The starting design is a 123-residue nanobody, modelled against a mostly helical face of an Hpt protein from Halorhodospira.

Target sequence: MSDRPVIDLEELLDNIGRDEQLADMLLERIQQDLPVRLATLRDALDRGDPEAAHQVSHPIKGALASVRAVEARECARNLDDAARTGDLATARACLPGLEQAAERLEAAIKARRARTS

Starting nanobody: QLQLQESGPGLVKPSETLSLTCTVSGGSIFDPLYSWSWIRQPPGKGLEWIGHIIAGRNTRYNPSLENRVTISVDTSKNQFSLKLSSVTAADTAVYYCARGDLLYWDGGDFDYRGQGTLVTVSS

The predicted pose of the binder on its target:
């Protein structure tokens, strides 16, 4: 079985001088931001607006890369590529996978916070 | 309102150290949500990211410059500074200090930037 982490925490920490408090602040911020951003993305896709979808998915992709969210950044990249080129069918097909990856990310962040309390 | 202002000598001799200070008002350089960067634009060229400091302690530098760059803070003055050692004519540029959103930062997306200061390296 693949043992791929939801968050590549070692890579995240290495990129910020192994500052665990800063890592937790970044994870908290994306946990707070991501649900609203995903709802906005869903709305843009529902109304068939690939330019609006790209404007939302591009920052999502960047933030997921910044926190080293392995599965979620791949899902966001695939959706963002499709939206950028106007491929609504592919972008819509990517959304459920991105939403599921975001749920796993949220669970991983919550699990980490519980261990540090 | 957040304001950033660069200060320092405009002329530096080759092989010496370029030293600039960014004074920040209307916000704290220790706010962990933001990075505080130095960037430069050589004549006729695009912007080049030099490095940043986060929360007064976490630094990261452009790999092409990292052996010559130090970014530091003055806690009491809400300032962050750049030192670039062993300068040559290639280091002549307009230097800017800038703030970026730490999570959504992509190396060129700064929400506040100083007016810039020209530094000439003259041999």
């Amino acid at each position: 079985m693949s043992d791929r982490p939801v968050i590549d925490l070692e890579e995240l920490l290495d990129n910020i001088g192994r500052d665990e408090q800063l890592a937790d602040m970044l994870l908290e911020r994306i946990q707070q931001d991501l649900p609203v951003r995903l709802a906005t993305l869903r709305d843009a896709l529902d109304r068939g607006d690939p330019e609006a979808a790209h404007q939302v998915s591009h920052p999502i992709k960047g933030a997921l890369a910044s926190v080293r969210a392995v599965e979620a950044r791949e899902c966001a990249r695939n959706l963002d590529d499709a939206a950028r080129t106007g491929d609504l069918a592919t972008a819509r097909a990517c959304l459920p996978g991105l939403e599921q990856a975001a749920e796993r990310l949220e669970a991983a962040i919550k699990a980490r916070r519980a261990r540090t309390s | 309102q957040l304001q950033l202002q660069e200060s320092g000598p405009g002329l530096v001799k080759p092989s010496e150290t370029l030293s600039l200070t960014c004074t920040v008002s209307g916000g704290s350089i220790f706010d962990p949500l933001y990075s505080w960067s130095w960037i430069r634009q050589p004549p006729g060229k695009g912007l080049e990211w030099i490095g940043h400091i986060i929360a007064g302690r976490n630094t990261r530098y452009n790999p092409s410059l990292e052996n010559r760059v130090t970014i530091s803070v003055d806690t009491s003055k809400n300032q962050f500074s750049l030192k670039l050692s062993s300068v040559t004519a290639a280091d002549t540029a307009v230097y800017y200090c800038a703030r970026g959103d730490l999570l959504y930062w992509d190396g060129g997306d700064f929400d506040y930037r100083g007016q810039g200061t020209l530094v000439t390296v003259s041999s």

The nanobody's CDR3 loop supplies much of the interface. Its D101 forms a salt bridge with target R29, L102 and L103 cover a hydrophobic patch around target L26, and Y104 hydrogen-bonds to target D33 and R37. CDR1 leans on target M25 and R29, while CDR2 meets target D19 and L22. Numbering runs sequentially along each chain, without an antibody scheme.

Every structure here, and every verdict on binding, is computed rather than measured. Each design is built from and compared with the parent, meaning the best design so far.

Would N58F be preferred over the starting design for engaging the target?

Result: Yes, it is predicted to bind better. The CDR2 asparagine hydrogen-bonds to target D19, whereas phenylalanine rests against target I16 and G17. Binder R60 also gains a hydrogen bond to target N15, and binder I54 leaves target L22. The new contacts seem to outweigh the lost ones, perhaps because glycine lets a flat ring approach the backbone. This design becomes the parent.

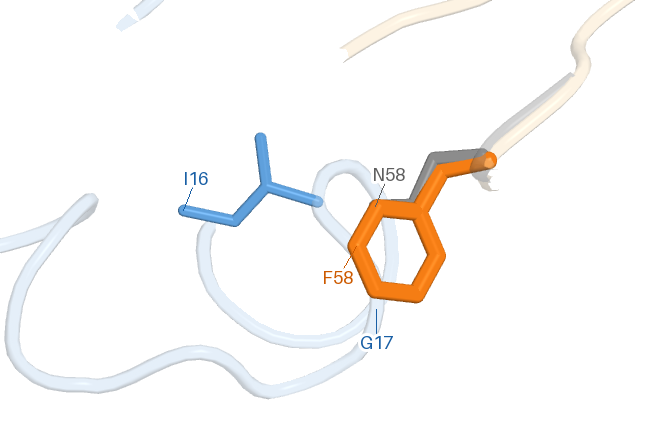
N58F with the old binder laid onto the new pose, showing the old side chain in gray, the new in orange, and target I16 and G17 in blue. Here and below, any dashes link polar atoms that lie close in one sampled model; some don't hold up in repeat predictions, and the text doesn't count them.

Is it true that F58S+L102M binds more poorly than the parent?

Result: Yes, predicted binding is weaker. Serine at 58 keeps target I16 but loses G17, and methionine at 102 keeps target L26 but loses L22. Both replacements give up packing, so either could be responsible.

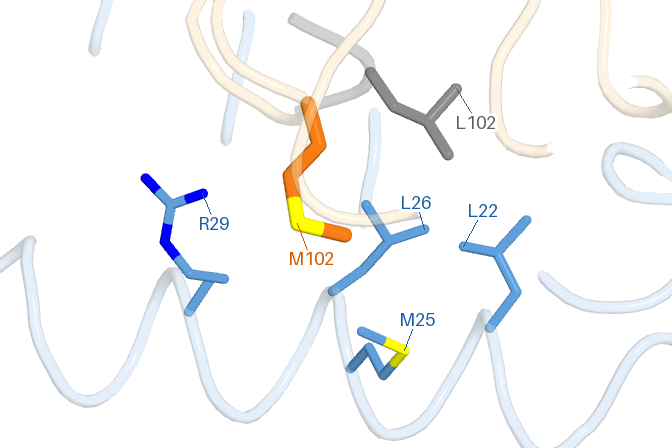
L102M beside target L22, M25, L26 and R29.

Does W105R bind less or more tightly than the parent?

Result: Less tightly, by prediction. The CDR3 tryptophan only grazes target S66, and arginine finds no lasting partner. Other CDR3 residues gain contacts, but the binder's F58, R60 and L102 lose interactions with target I16, N15 and L22, respectively. The cost may therefore be indirect.

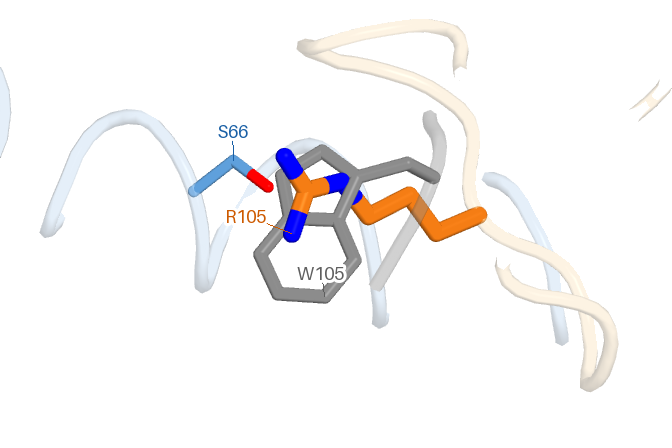
W105R near target S66.

Would D101S+G107S be favored over the parent?

Result: No, the parent is predicted to bind far better. In the parent, D101 pairs with target R29, and the backbone of G107 hydrogen-bonds to target H58. The new design cannot be placed reliably on the target. Losing the negative charge or crowding the glycine's position could each explain that.

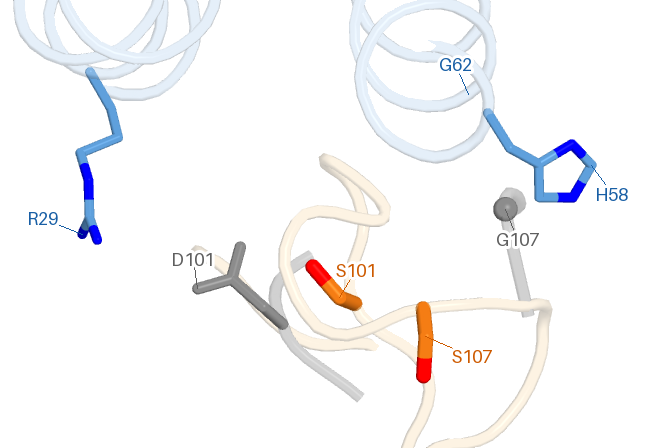
D101S+G107S with target R29, H58 and G62.

Is Y104Q+W105N a poorer binder than the parent?

Result: Yes, far poorer in the prediction, with no dependable bound arrangement. The parent's Y104 hydrogen-bonds to target D33 and R37 while lying against P59 and A63. Glutamine can form hydrogen bonds but lacks the ring and its reach. The light touch of binder W105 on target S66 is also at stake, so the effects cannot be separated.

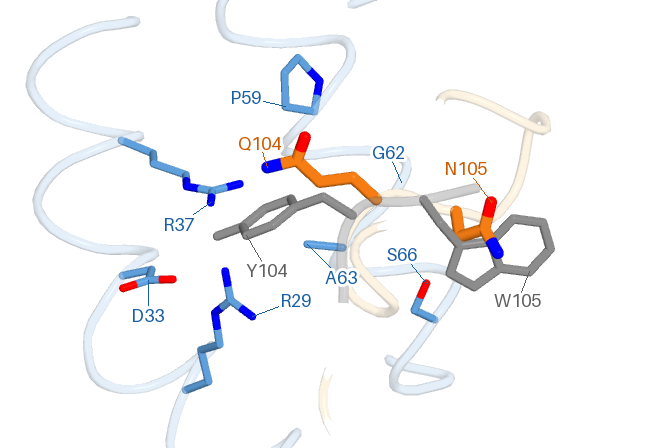
Y104Q+W105N among target D33, R37, P59, A63 and S66.

Does L102F hold the target less or more firmly than the parent?

Result: Far less firmly, as computed. The parent's leucine nestles against target L22 and L26, while the phenylalanine design finds no convincing fit. Both side chains are hydrophobic, so this single replacement suggests that size and shape matter here.

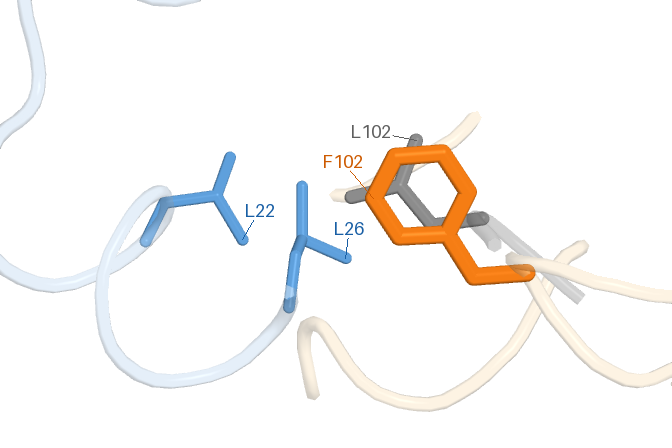
L102F next to target L22 and L26.

Would L33I+D101T engage the target better than the parent?

Result: No, the prediction strongly favors the parent, where L33 touches target M25 and D101 pairs with target R29. Isoleucine moves the side chain's branch toward the backbone, threonine removes the charge, and the binder's position becomes uncertain. The missing salt bridge is a plausible cause, though L33I may contribute.

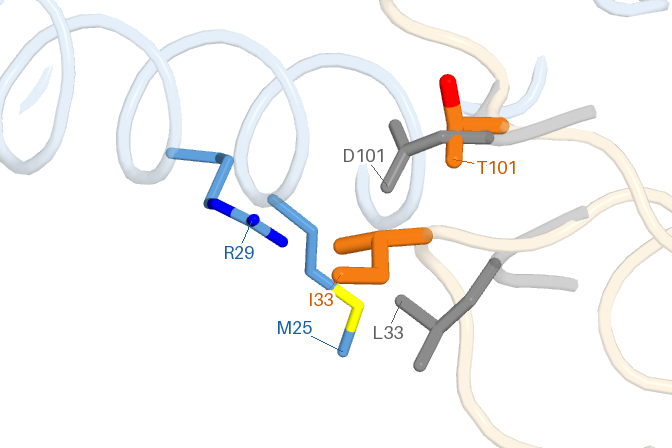
L33I+D101T with target M25 and R29.

Is it true that L103I+D106N binds more weakly than the parent?

Result: Yes, much more weakly in the model, and without a trustworthy pose. The parent's L103 sits among target L26, R29, I30 and A63, with its backbone hydrogen-bonded to S66. Binder D106 merely skims target G62, A65 and S66. Isoleucine's shape may fit poorly, but neutralizing D106 could matter too.

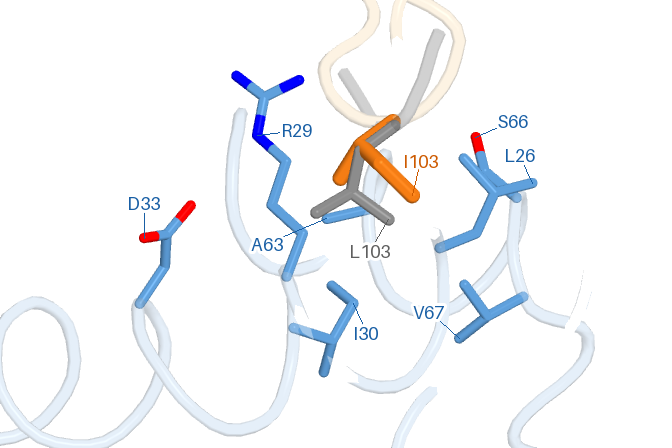
L103I amid target L26, R29, I30, A63 and S66.

Is binding weaker or stronger with L103V+Y104M than with the parent?

Result: It is predicted to be far weaker, and no clear pose emerges. Valine shortens the side chain that reaches target L26 and I30, and methionine lacks the hydroxyl that tyrosine offers target D33 and R37. Either could undermine the loop's grip.

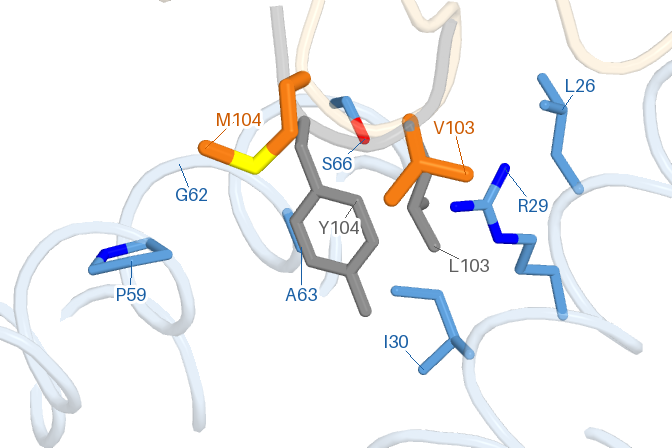
L103V+Y104M facing target L26, R29, I30, P59 and A63.

Would L102Y+L103I be preferred to the parent?

Result: No, the parent is expected to bind far better. Its leucines together cover target L22, L26, I30 and A63, whereas this design has no reliable placement. A bulky ring beside a differently branched neighbor probably suits that surface poorly.

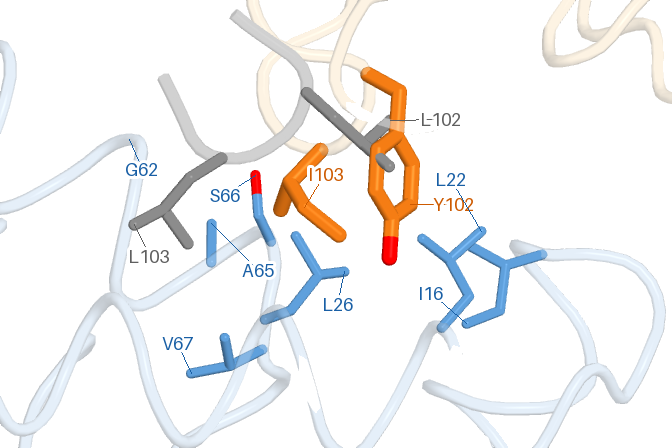
L102Y+L103I laid onto the parent's pose, with target I16, L22, L26, S66 and V67.

Does P32K+W105R bind more poorly than the parent?

Result: No, it is predicted to bind more strongly. In CDR1, proline only brushes target L22 and M25, while lysine lies along L22 and forms a salt bridge with target D19. Position 105 stays in faint contact with target S66. Binder L102 gains a backbone hydrogen bond to that serine, and binder L103 loses target L26.

Since W105R alone fares worse on the same parent, the gain most likely comes from lysine, whose hydrocarbon stem and charged tip suit a leucine beside an aspartate. Both replacements pass into the new parent.

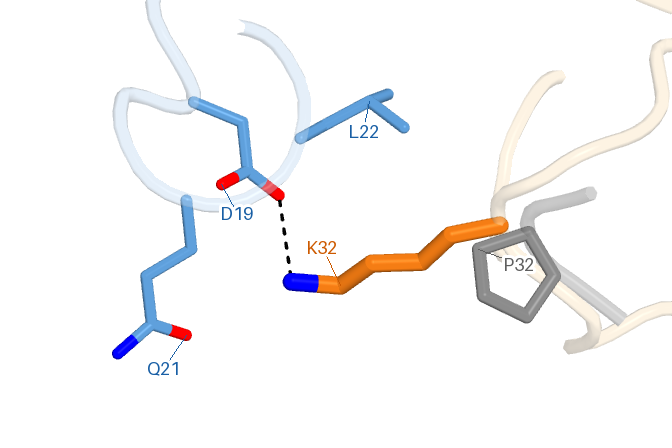
P32K alongside target D19, Q21 and L22.

Does K32R+L102V bind less or more tightly than this parent?

Result: Much less tightly, by prediction. Arginine keeps lysine's contacts with target D19 and L22 and adds M25. Valine retains target L26 but loses L22 and the backbone hydrogen bond to S66. These contacts point toward the shorter side chain at 102, although the pair does not isolate it.

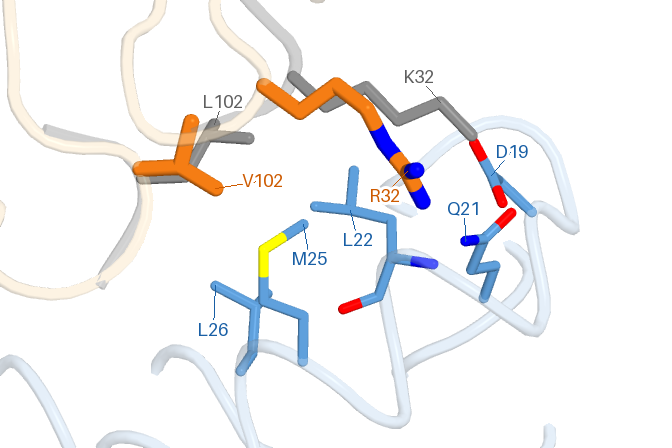
K32R+L102V with target D19, L22, M25 and L26.

Would I54Y+Y104D be favored over the parent?

Result: No, computed binding is far better for the parent, and the new pose is unresolved. Binder I54 lies at the fringe of target N15 and L22, where tyrosine adds bulk. Aspartate at 104 removes the ring that covers target P59 and A63, and its charge might repel target D33.

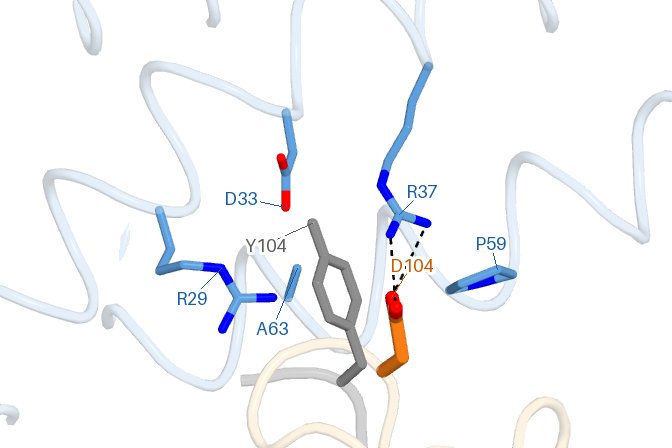
Y104D near target R29, D33, R37, P59 and A63.

Is L103D+Y104Q a weaker binder than the parent?

Result: Yes, it is modelled as far weaker, with no settled position on the target. Aspartate brings charge to where leucine meets target I30 and A63, and burying a charge is usually costly. Glutamine also gives up tyrosine's aromatic packing, so both replacements may hurt.

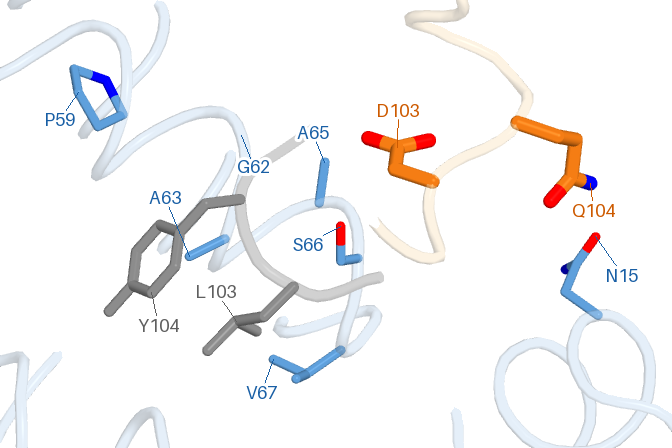
L103D+Y104Q laid onto the parent's pose, with target N15, P59, A63 and S66.

Does L33F+L102N grip the target less or more firmly than the parent?

Result: Far less firmly, according to the prediction. Phenylalanine at 33 keeps target R29 but loses M25. Asparagine at 102 keeps target L26 but loses L22 and the backbone bond to S66. Binder L103 regains target L26, while binder R60 loses its hydrogen bond to target N15. A polar amide seems ill suited to the target's leucines, though either replacement could be to blame.

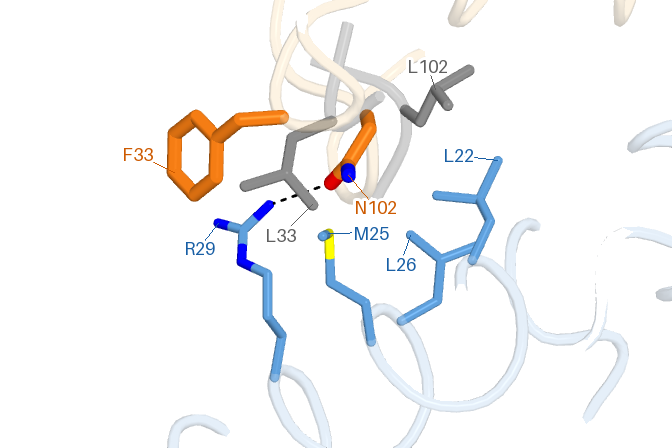
L33F+L102N beside target L22, M25, L26 and R29.

Would F30S+G100Q be preferred over the parent?

Result: Yes, it is predicted to bind better. Neither position 30 in CDR1 nor 100 in CDR3 touches the target consistently, before or after, so the contacts do not explain the gain. An effect on loop shape is possible. Both replacements are carried forward.

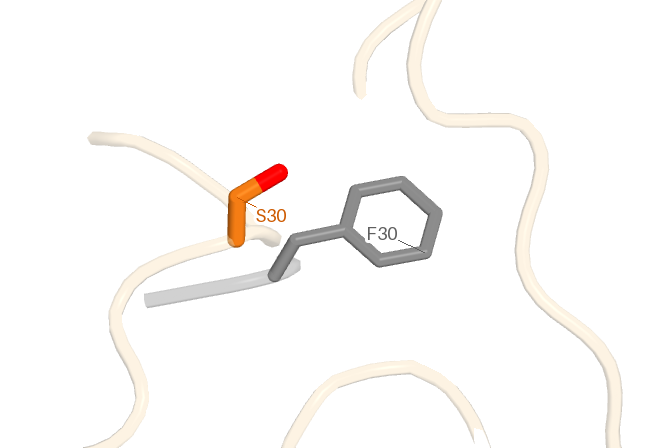
F30S, with no target residue close enough to draw.

Is it true that I54V+F58T binds more poorly than the new parent?

Result: Yes, predicted binding falls a long way. The parent's I54 rests on target I16, and its F58 on target G17. Valine only grazes target L22, and threonine hardly reaches G17, suggesting that smaller side chains leave CDR2 loosely seated. Binder R105 also ends up near target R68, a potentially repulsive pairing.

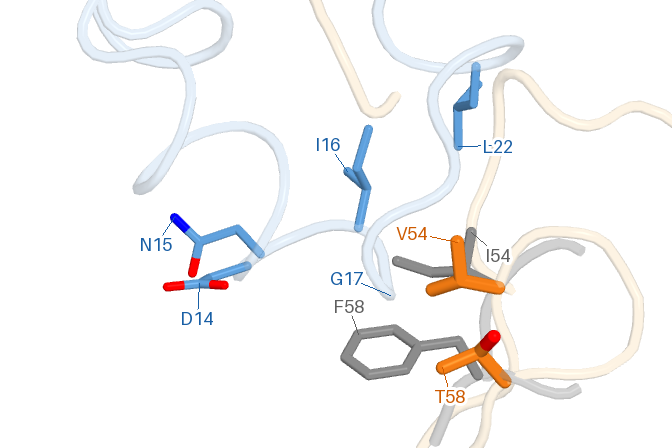
I54V+F58T with target N15, I16, G17 and L22.

Is binding weaker or stronger with D101V+L103Y than with the parent?

Result: Far weaker, as computed, and no credible pose is found. Valine cannot form the salt bridge with target R29, and tyrosine may be too large for leucine's place between target R29, I30 and A63. Their separate costs are unknown.

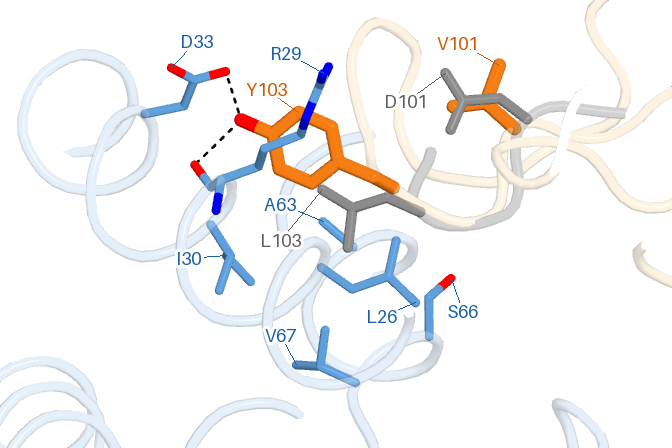
D101V+L103Y among target L26, R29, I30, A63 and S66.

The best design overall is F30S+P32K+N58F+G100Q+W105R. It is predicted to bind far better than the start, and its interface is modelled with moderate confidence.

Final nanobody: QLQLQESGPGLVKPSETLSLTCTVSGGSISDKLYSWSWIRQPPGKGLEWIGHIIAGRFTRYNPSLENRVTISVDTSKNQFSLKLSSVTAADTAVYYCARQDLLYRDGGDFDYRGQGTLVTVSS

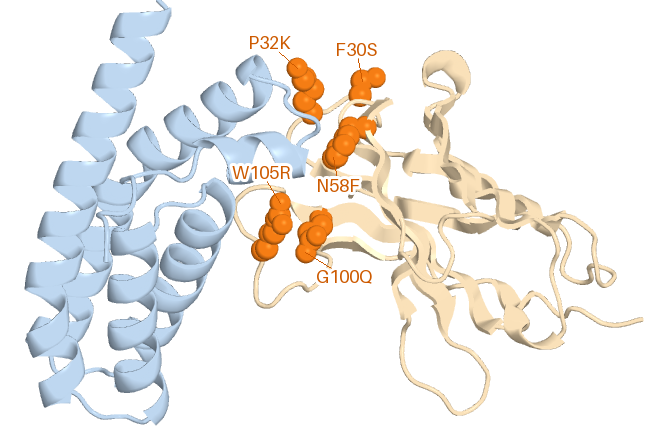
The final complex, with the target in pale blue, the binder in pale orange, and side chains that differ from the start as orange spheres.

For this target, the predictions favor a CDR3 with an acid at 101 for target R29, leucines at 102 and 103 for the surface around target L26, I30 and A63, and a tyrosine at 104 that both packs and hydrogen-bonds at target D33 and R37. Backbone hydrogen bonds to target S66 and a hydrogen bond from binder D106 to target H58 complete the loop's hold.

Around that core, they favor an aromatic ring at binder position 58 against target G17, and a lysine at 32 that spans target L22 and D19. The binder's L33 and I54 supply hydrophobic contacts with target M25 and I16, and its R60 hydrogen-bonds to target D14 and N15. Binder S30 and Q100 are favored as a pair, while R105 shows no benefit of its own.

The predictions disfavor shrinking binder positions 54 and 58 together, and every design that alters 101 through 104 ranks below its parent. Only L102F tests that stretch with a lone replacement, so the evidence is firmer for the stretch than for each residue. The changes to avoid are removing its negative charge, reshaping its leucines or making them polar, and giving up its tyrosine.